The starting design was an antibody Fv, with chains VH and VL, modelled against a glutaredoxin domain-containing protein. All structures and binding effects described here were inferred by computation, and none was measured.

Target sequence: MAKVIMYTTVTCPFCKMQKDYLNSKNIQFSEILVDENPDEAQKMIEISGQMGVPFTIITKDNGLQENILGFDKARIDAALGLANSE

Starting design: VH: QVQLVQSGAEVKKPGSSVKVSCKASGYTFKNSDIEWVRQAPGQGLEWMGIIYPAVGNTDYNQRFKGRVTITADESTSTAYMELSSLRSEDTAVYYCAREKLIGPPDDDLWGQGTLVTVSS VL: DIVMTQTPLSLSVTPGQPASISCRSSQSLLDSNGNLLVHWYLQKPGQSPQLLIYENSNRASGVPDRFSGSGSGTDFTLKISRVEAEDVGVYYCMQLLQTPLTFGQGTKLEIK

Computed backbone of the complex, before any changes:
Amino acid sequence: MAKVIMYTTVTCPFCKMQKDYLNSKNIQFSEILVDENPDEAQKMIEISGQMGVPFTIITKDNGLQENILGFDKARIDAALGLANSE
Amino acid sequence: QVQLVQSGAEVKKPGSSVKVSCKASGYTFKNSDIEWVRQAPGQGLEWMGIIYPAVGNTDYNQRFKGRVTITADESTSTAYMELSSLRSEDTAVYYCAREKLIGPPDDDLWGQGTLVTVSS
Amino acid sequence: DIVMTQTPLSLSVTPGQPASISCRSSQSLLDSNGNLLVHWYLQKPGQSPQLLIYENSNRASGVPDRFSGSGSGTDFTLKISRVEAEDVGVYYCMQLLQTPLTFGQGTKLEIK
Repeated sequence: MAKVIMYTTVTCPFCKMQKDYLNSKNIQFSEILVDENPDEAQKMIEISGQMGVPFTIITKDNGLQENILGFDKARIDAALGLANSE
Repeated sequence: QVQLVQSGAEVKKPGSSVKVSCKASGYTFKNSDIEWVRQAPGQGLEWMGIIYPAVGNTDYNQRFKGRVTITADESTSTAYMELSSLRSEDTAVYYCAREKLIGPPDDDLWGQGTLVTVSS
Repeated sequence: DIVMTQTPLSLSVTPGQPASISCRSSQSLLDSNGNLLVHWYLQKPGQSPQLLIYENSNRASGVPDRFSGSGSGTDFTLKISRVEAEDVGVYYCMQLLQTPLTFGQGTKLEIK
């Protein structure tokens, strides 16, 4: 089972859209709010090389990680093995 | 100085298009969303859409039925809003705005507004 | 779309007196983390809007403490404890729970 960690802010519209998408697919995820947490914002920057949300880390069962900036549905689907009929 | 500076007023005929620019300075442009909001004379505020410049994510108010296109150019730190098939009811002041990314969202930044007049 | 309904649409206040503006949303603005996703803006005559209150109850940077926000669920209130001449303009609530982001109709505040 893949592990999904999402860095977000409270008011981020694309973060909301991504959460709604994952919920619609019954995908569990952890959310890290960075807008009032400079330590978590700094960790995100160290991992991603940049300062933007949503930023998503997907760790697959084989240990491979996919780091995704923005709401990139195609990369999320590929990393999670989701069927995409649309 | 942190600011958003918009292009100047325009007068357009019905059926044409307008493209309003919004140039950012004093912060890292690509990492913050840019929103577009309009206000018809004597009326309230209407959200048009949003772009995340770092990746080009956009979302639009469906009220505009695909007439609005929002883009960004990272090299010039400029966002653009283009509204096509203009009607007289599109006469409004058009604003761009940015929310603060890091820390509490306790400050915002608005462009000065761009008056677009659509008249036959 | 989430509809935001403001009352009153206009308000005339004697300087030094309190003012209260209500905003009702068509659905709860409470997010999954317990935040209330409503902002309040002031548009002074001839100016761009400016943020007054973020996330229901927090004053934006530089906003005097005579401004306060409160509410829960679908009912939200902006209060000005003592209205001053500089407070004239149009006040808007805005929801940020989901796109399209939507504003109330605005409340014009004037000095009597």

With residues numbered sequentially along each chain, VH CDR2 lay over target Pro13, Phe14 and Met17, in a helix, and over target Leu69 to Phe71. VH CDR1 met target Phe14 and Met51, while VH CDR3 reached the target's loop residues Thr11, Glu36, Met51 and Val53. VL sat on target Val10, Thr11 and Leu33, beside the target's acidic Glu31, Asp35 and Glu36.

The first variant carried VL L96S, and predicted binding was much weaker. Leu96, in VL CDR3, had rested against target Thr11; with serine, the complex could not be placed with confidence. A small polar side chain probably could not supply the same packing.

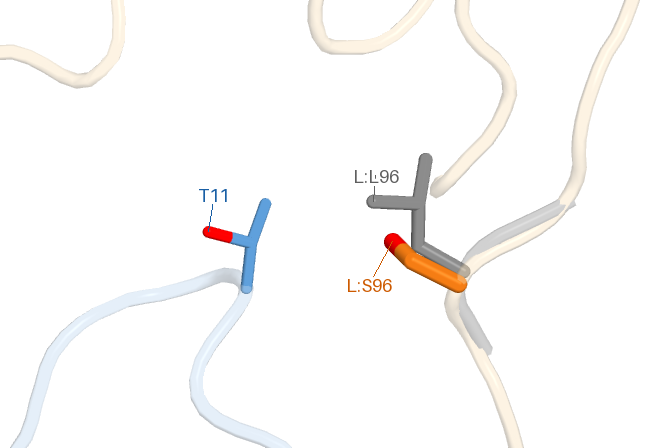
VL L96S is shown beside target Thr11, with the old side chain in gray, the new one in orange and the target in blue. Dashes in these pictures mark polar contacts in a single prediction; the description keeps to bonds found in a majority of the models.

VH E99A, also made in the starting design, greatly weakened predicted binding. The CDR3 glutamate had formed a hydrogen bond with target Thr11, whereas alanine made no consistent contact. Losing that polar partner was a likely cause.

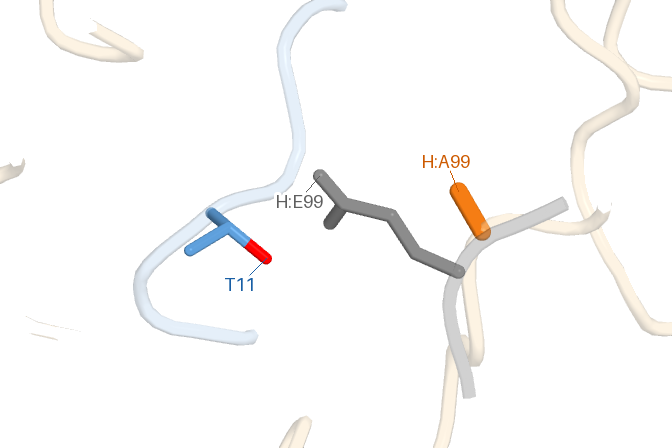
VH E99A is shown with target Thr11.

With VL N33D, predicted binding was weaker. The CDR1 asparagine had hydrogen-bonded to target Glu31 and lain against target Leu33. Aspartate kept neither contact and replaced a hydrogen-bond donor with a negative charge, which Glu31 presumably repelled.

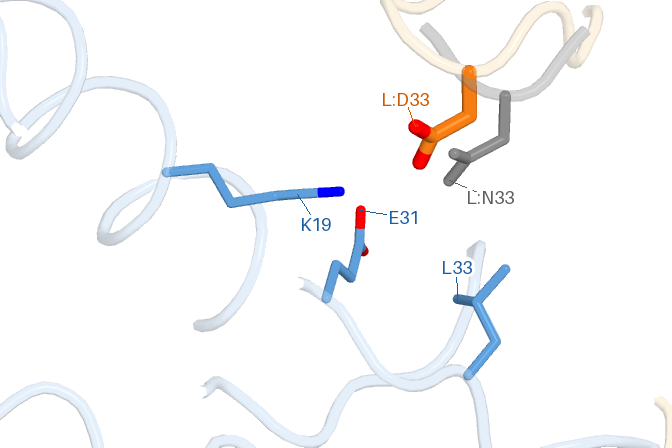
VL N33D is shown with target Lys19, Glu31 and Leu33.

The next variant combined VH A54L, VH L101V and VL Q98E, and its predicted binding was stronger. In VH CDR2, Ala54 had only grazed target Leu69, while the longer leucine packed against target Gln50. VH Val101 exchanged leucine's packing on target Val53 for several light contacts, and VL position 98 stayed in marginal contact with target Lys16. Contacts of VH Tyr52 with target Leu69 and VL Asn33 with target Leu33 were lost. The leucine's reach or an acid near the lysine may have helped, but neither was tested alone. This variant became the working design.

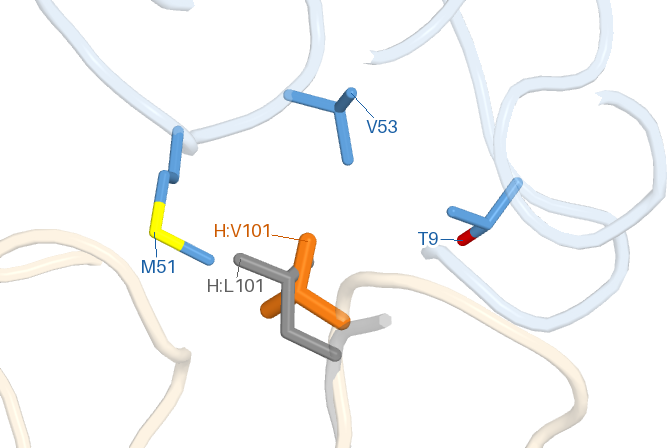
VH L101V is shown with target Thr9, Met51 and Val53.

Adding VH D33W strengthened predicted binding further. The CDR1 aspartate had met only target Phe14, but tryptophan spread across target Cys12, Pro13 and Phe14, a largely nonpolar patch that probably suited an indole better than a carboxylate. The neighbours adjusted: VH Leu54, Val101 and Ile102 gained packing on target Leu69, Gly52 and Val53, respectively, while VH Ile50 and Tyr52 lost some. The mutation was carried forward.

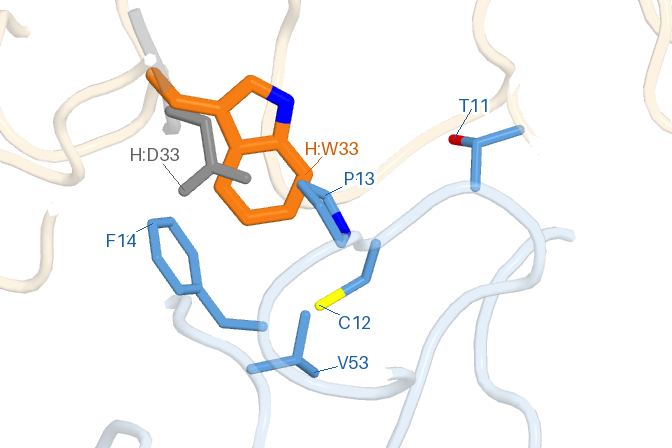
VH D33W is shown with target Thr11 to Phe14 and Val53.

VL D31R gave weaker predicted binding than the working design. The CDR1 aspartate had hardly reached target Val10, whereas arginine packed against it, hydrogen-bonded to its backbone and formed a salt bridge with target Glu31. It also came close to target Lys19. That repulsion, or the cost of confining a long side chain, may have outweighed the gains, although the contacts did not settle the matter.

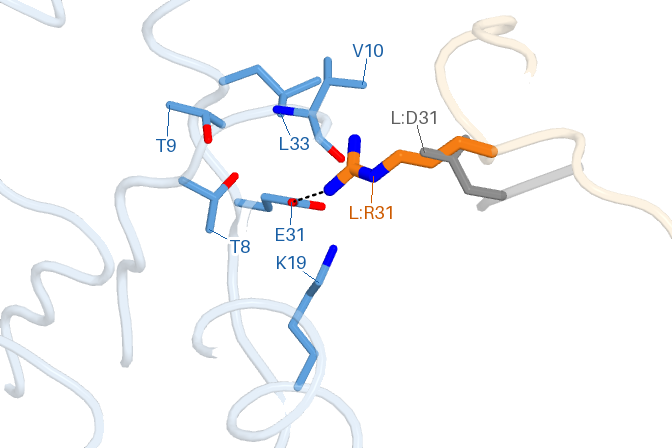
VL D31R is shown among target residues including Val10, Lys19 and Glu31.

Predicted binding was essentially unchanged by VL L101Y. This CDR3 leucine had no stable target contact, and tyrosine merely brushed target Thr11 and Pro13. VH Trp33 gained packing on target Val53 as VL Leu96 lost its packing on target Thr11, possibly an even exchange. The working design kept leucine.

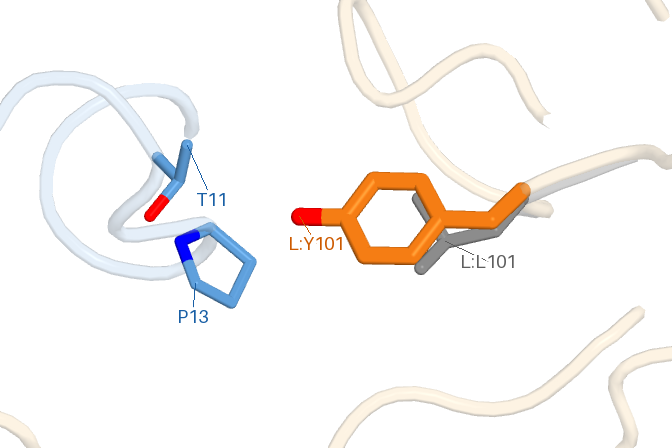
VL L101Y is shown with target Thr11 and Pro13.

Together, VH I102L, VH G103N and VL D31G weakened predicted binding. VH Leu102 retained target Met51 but traded target Val53 for Met44 and Ile45. VH position 103 made no lasting contact as either residue, and VL Gly31 lost a slight touch on target Val10. Among other shifts, VL Asn33 moved from target Leu33 to Val10, and VL Asn35 and Glu55 lost packing on target Val10 and Thr11, respectively. The cost could have arisen in either chain.

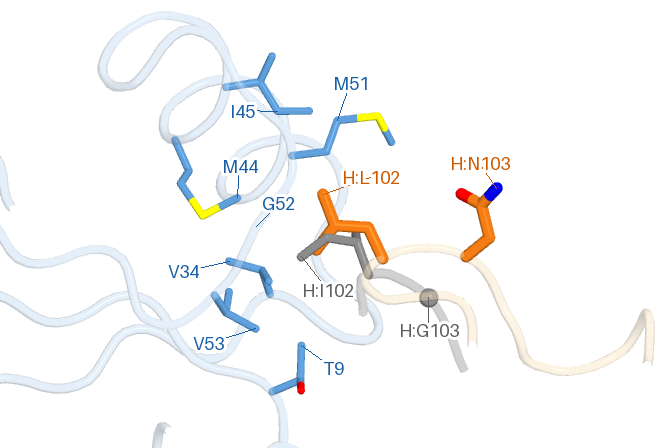
VH I102L and G103N are shown with target residues including Met44, Ile45, Met51 and Val53.

A variant bearing VH Y52V, VL E55L and VL L97T was also predicted to bind more weakly. VH Val52 still met target Phe14 but lacked tyrosine's hydrogen bond to the backbone of target Val53. In VL CDR2, Leu55 removed a charge near target Asp35 and kept target Val10, yet lost target Thr11. VL position 97 remained at the fringe of target Lys16. VH Trp33 also lost its packing on target Phe14, so several explanations were plausible.

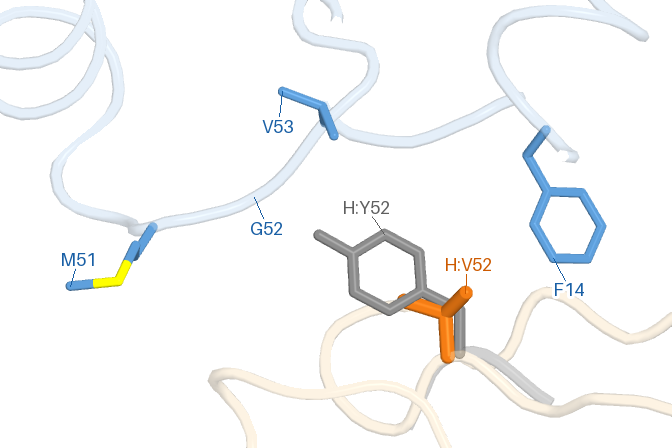
VH Y52V is shown with target Phe14 and Met51 to Val53.

When VH Y52T, N57W and P104E were combined, predicted binding became much weaker. No reliable pose emerged, leaving the new contacts unknown. Asn57, in VH CDR2, had packed against target Phe14 and Phe71 and hydrogen-bonded to the Phe71 backbone, a niche that tryptophan may not have fitted. The variant also removed VH Tyr52 with its hydrogen bond, and VH Pro104, which by then had no steady contact but may have shaped CDR3.

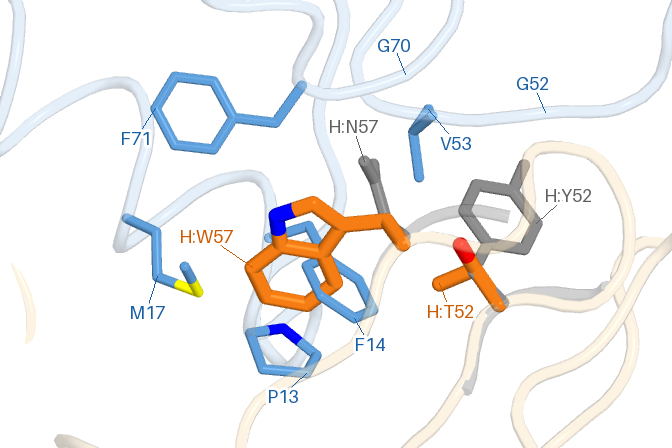
VH N57W and Y52T are laid onto the earlier design's pose, with target residues including Phe14, Val53 and Phe71.

VH W33Q, D59Y and P104H likewise produced far weaker predicted binding and an uncertain pose. Glutamine replaced the ring that had covered target Cys12 to Phe14, tyrosine replaced an aspartate lying against target Met17, and the CDR3 proline was again removed. Loss of the ring was a reasonable suspect, but its share could not be separated.

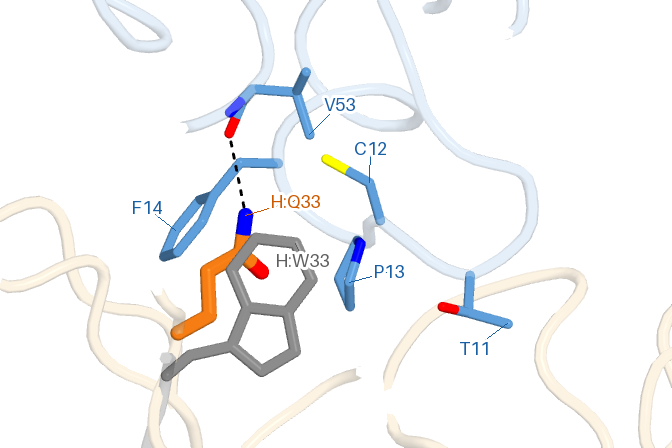
VH W33Q is shown with target Thr11 to Phe14 and Val53.

For VH V101Y, VH I102W and VL T99I, predicted binding was much weaker. VH Tyr101 added target Met51 to the existing contact with target Gly52, while VH Trp102 kept Met51 but lost target Val53. VL Ile99 packed against target Pro13 and Met17, where threonine had only skimmed Pro13. Other packing was gained, although VH Leu54 left target Gln50. The contacts did not explain so large a decline; two adjacent aromatic residues may have strained VH CDR3.

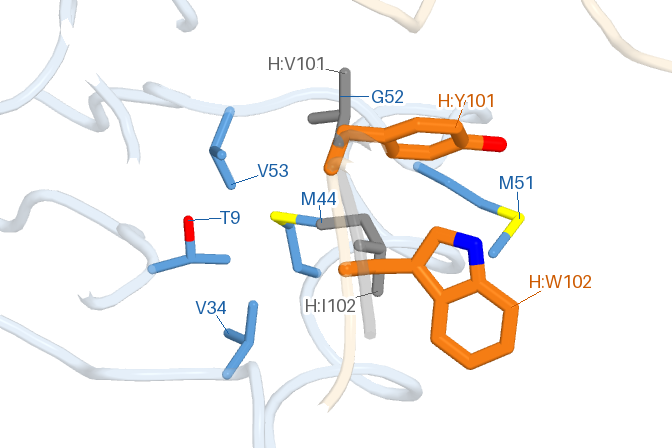
VH I102W and V101Y are shown with target residues including Met51, Gly52 and Val53.

The combination of VH I50Y, E99A and V101Y sharply weakened predicted binding, and its placement was unresolved. In the working design, VH Ile50 had packed against target Phe14, VH Val101 had met target Gly52, and VH Glu99 had lightly touched target Thr11. The result agreed with the earlier cost of E99A alone, though crowding by either tyrosine could have contributed.

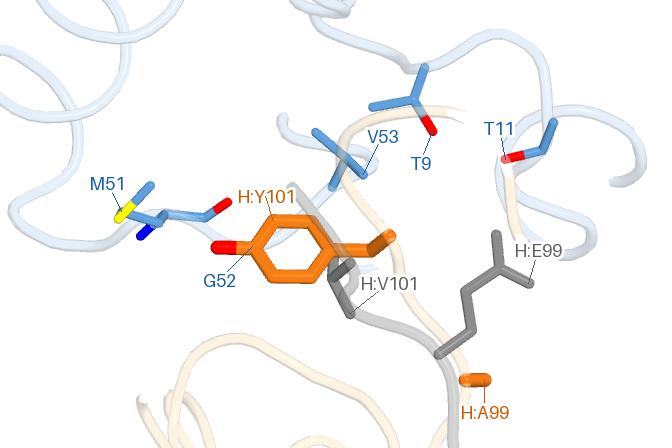
VH V101Y and E99A are shown with target Thr9, Thr11 and Met51 to Val53.

With VH W33Y, VH N57D and VL N35H, predicted binding was weaker. VH Tyr33 covered target Pro13 and Phe14 but no longer Cys12. VH Asp57 kept target Phe14 and the backbone hydrogen bond to target Phe71, but stopped packing against Phe71. In VL CDR1, His35 retained target Val10 and added a hydrogen bond to target Glu36. The reduced VH packing may have outweighed that addition.

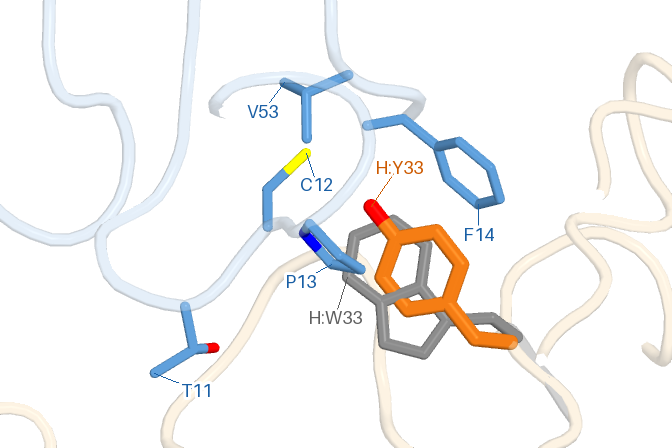
VH W33Y is shown with target Thr11 to Phe14 and Val53.

VH Y52D, VH T58I and VL N35H together gave stronger predicted binding. VH Asp52 stayed against target Phe14 without tyrosine's backbone hydrogen bond, VH Ile58 grazed Phe14 as threonine had, and VL His35 preserved the packing on target Val10. VH Trp33 gained target Val53 as VH Ile102 lost it, and VH Ile50 regained target Pro13. A smaller residue at VH position 52 may have let its neighbours settle, but valine and threonine there had appeared in poorer variants, so size alone was no explanation. All three mutations were kept.

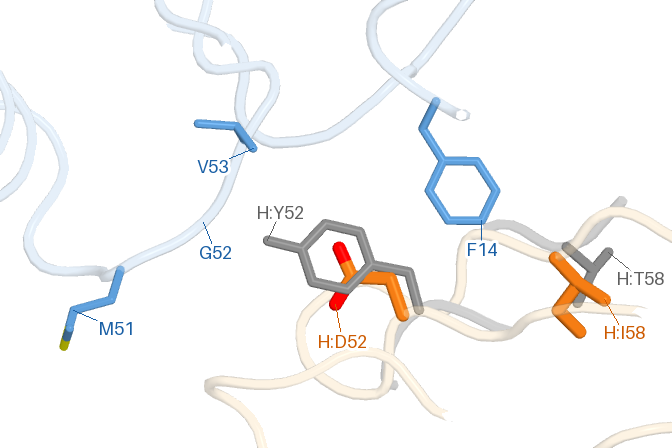
VH Y52D and T58I are shown with target Phe14 and Met51 to Val53.

This was the best design overall, with a confidently modelled interface and much stronger predicted binding than the start. It carried VH D33W, Y52D, A54L, T58I and L101V, plus VL N35H and Q98E; VL Glu98 now formed a salt bridge with target Lys16.

Final design: VH: QVQLVQSGAEVKKPGSSVKVSCKASGYTFKNSWIEWVRQAPGQGLEWMGIIDPLVGNIDYNQRFKGRVTITADESTSTAYMELSSLRSEDTAVYYCAREKVIGPPDDDLWGQGTLVTVSS VL: DIVMTQTPLSLSVTPGQPASISCRSSQSLLDSNGHLLVHWYLQKPGQSPQLLIYENSNRASGVPDRFSGSGSGTDFTLKISRVEAEDVGVYYCMQLLETPLTFGQGTKLEIK

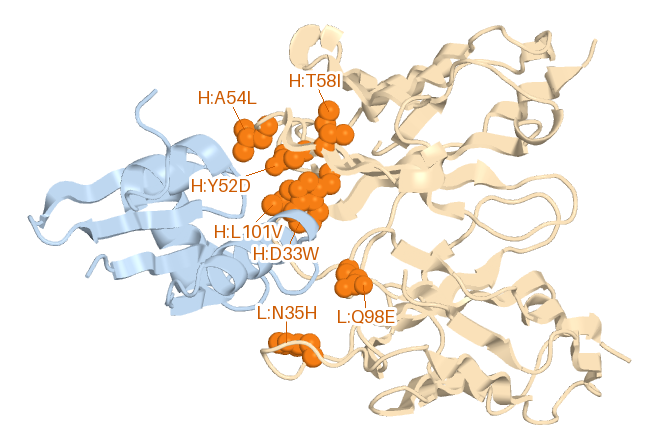
The whole final complex is shown with the target in pale blue, the binder in pale orange and side chains that differ from the start as orange spheres.

The predictions favored broad nonpolar coverage of target Cys12, Pro13 and Phe14, most clearly by tryptophan at VH position 33. Single mutations also supported VL Leu96 and VH Glu99 near target Thr11, and a neutral hydrogen-bond donor, VL Asn33, facing target Glu31. Less directly, combined mutations supported VH Ile50 against target Phe14, VH Asn57 at target Phe71, VH Leu54 reaching target Gln50 and Leu69, and the aliphatic VH Val101 and Ile102 along target Met51 and Gly52. VH position 52 did not need a ring. The predictions disfavored an acid at VL position 33, arginine at VL position 31 near target Lys19 and, in the combinations tried, bulky aromatics at VH positions 50, 57, 101 and 102. Additional contacts alone did not ensure stronger predicted binding.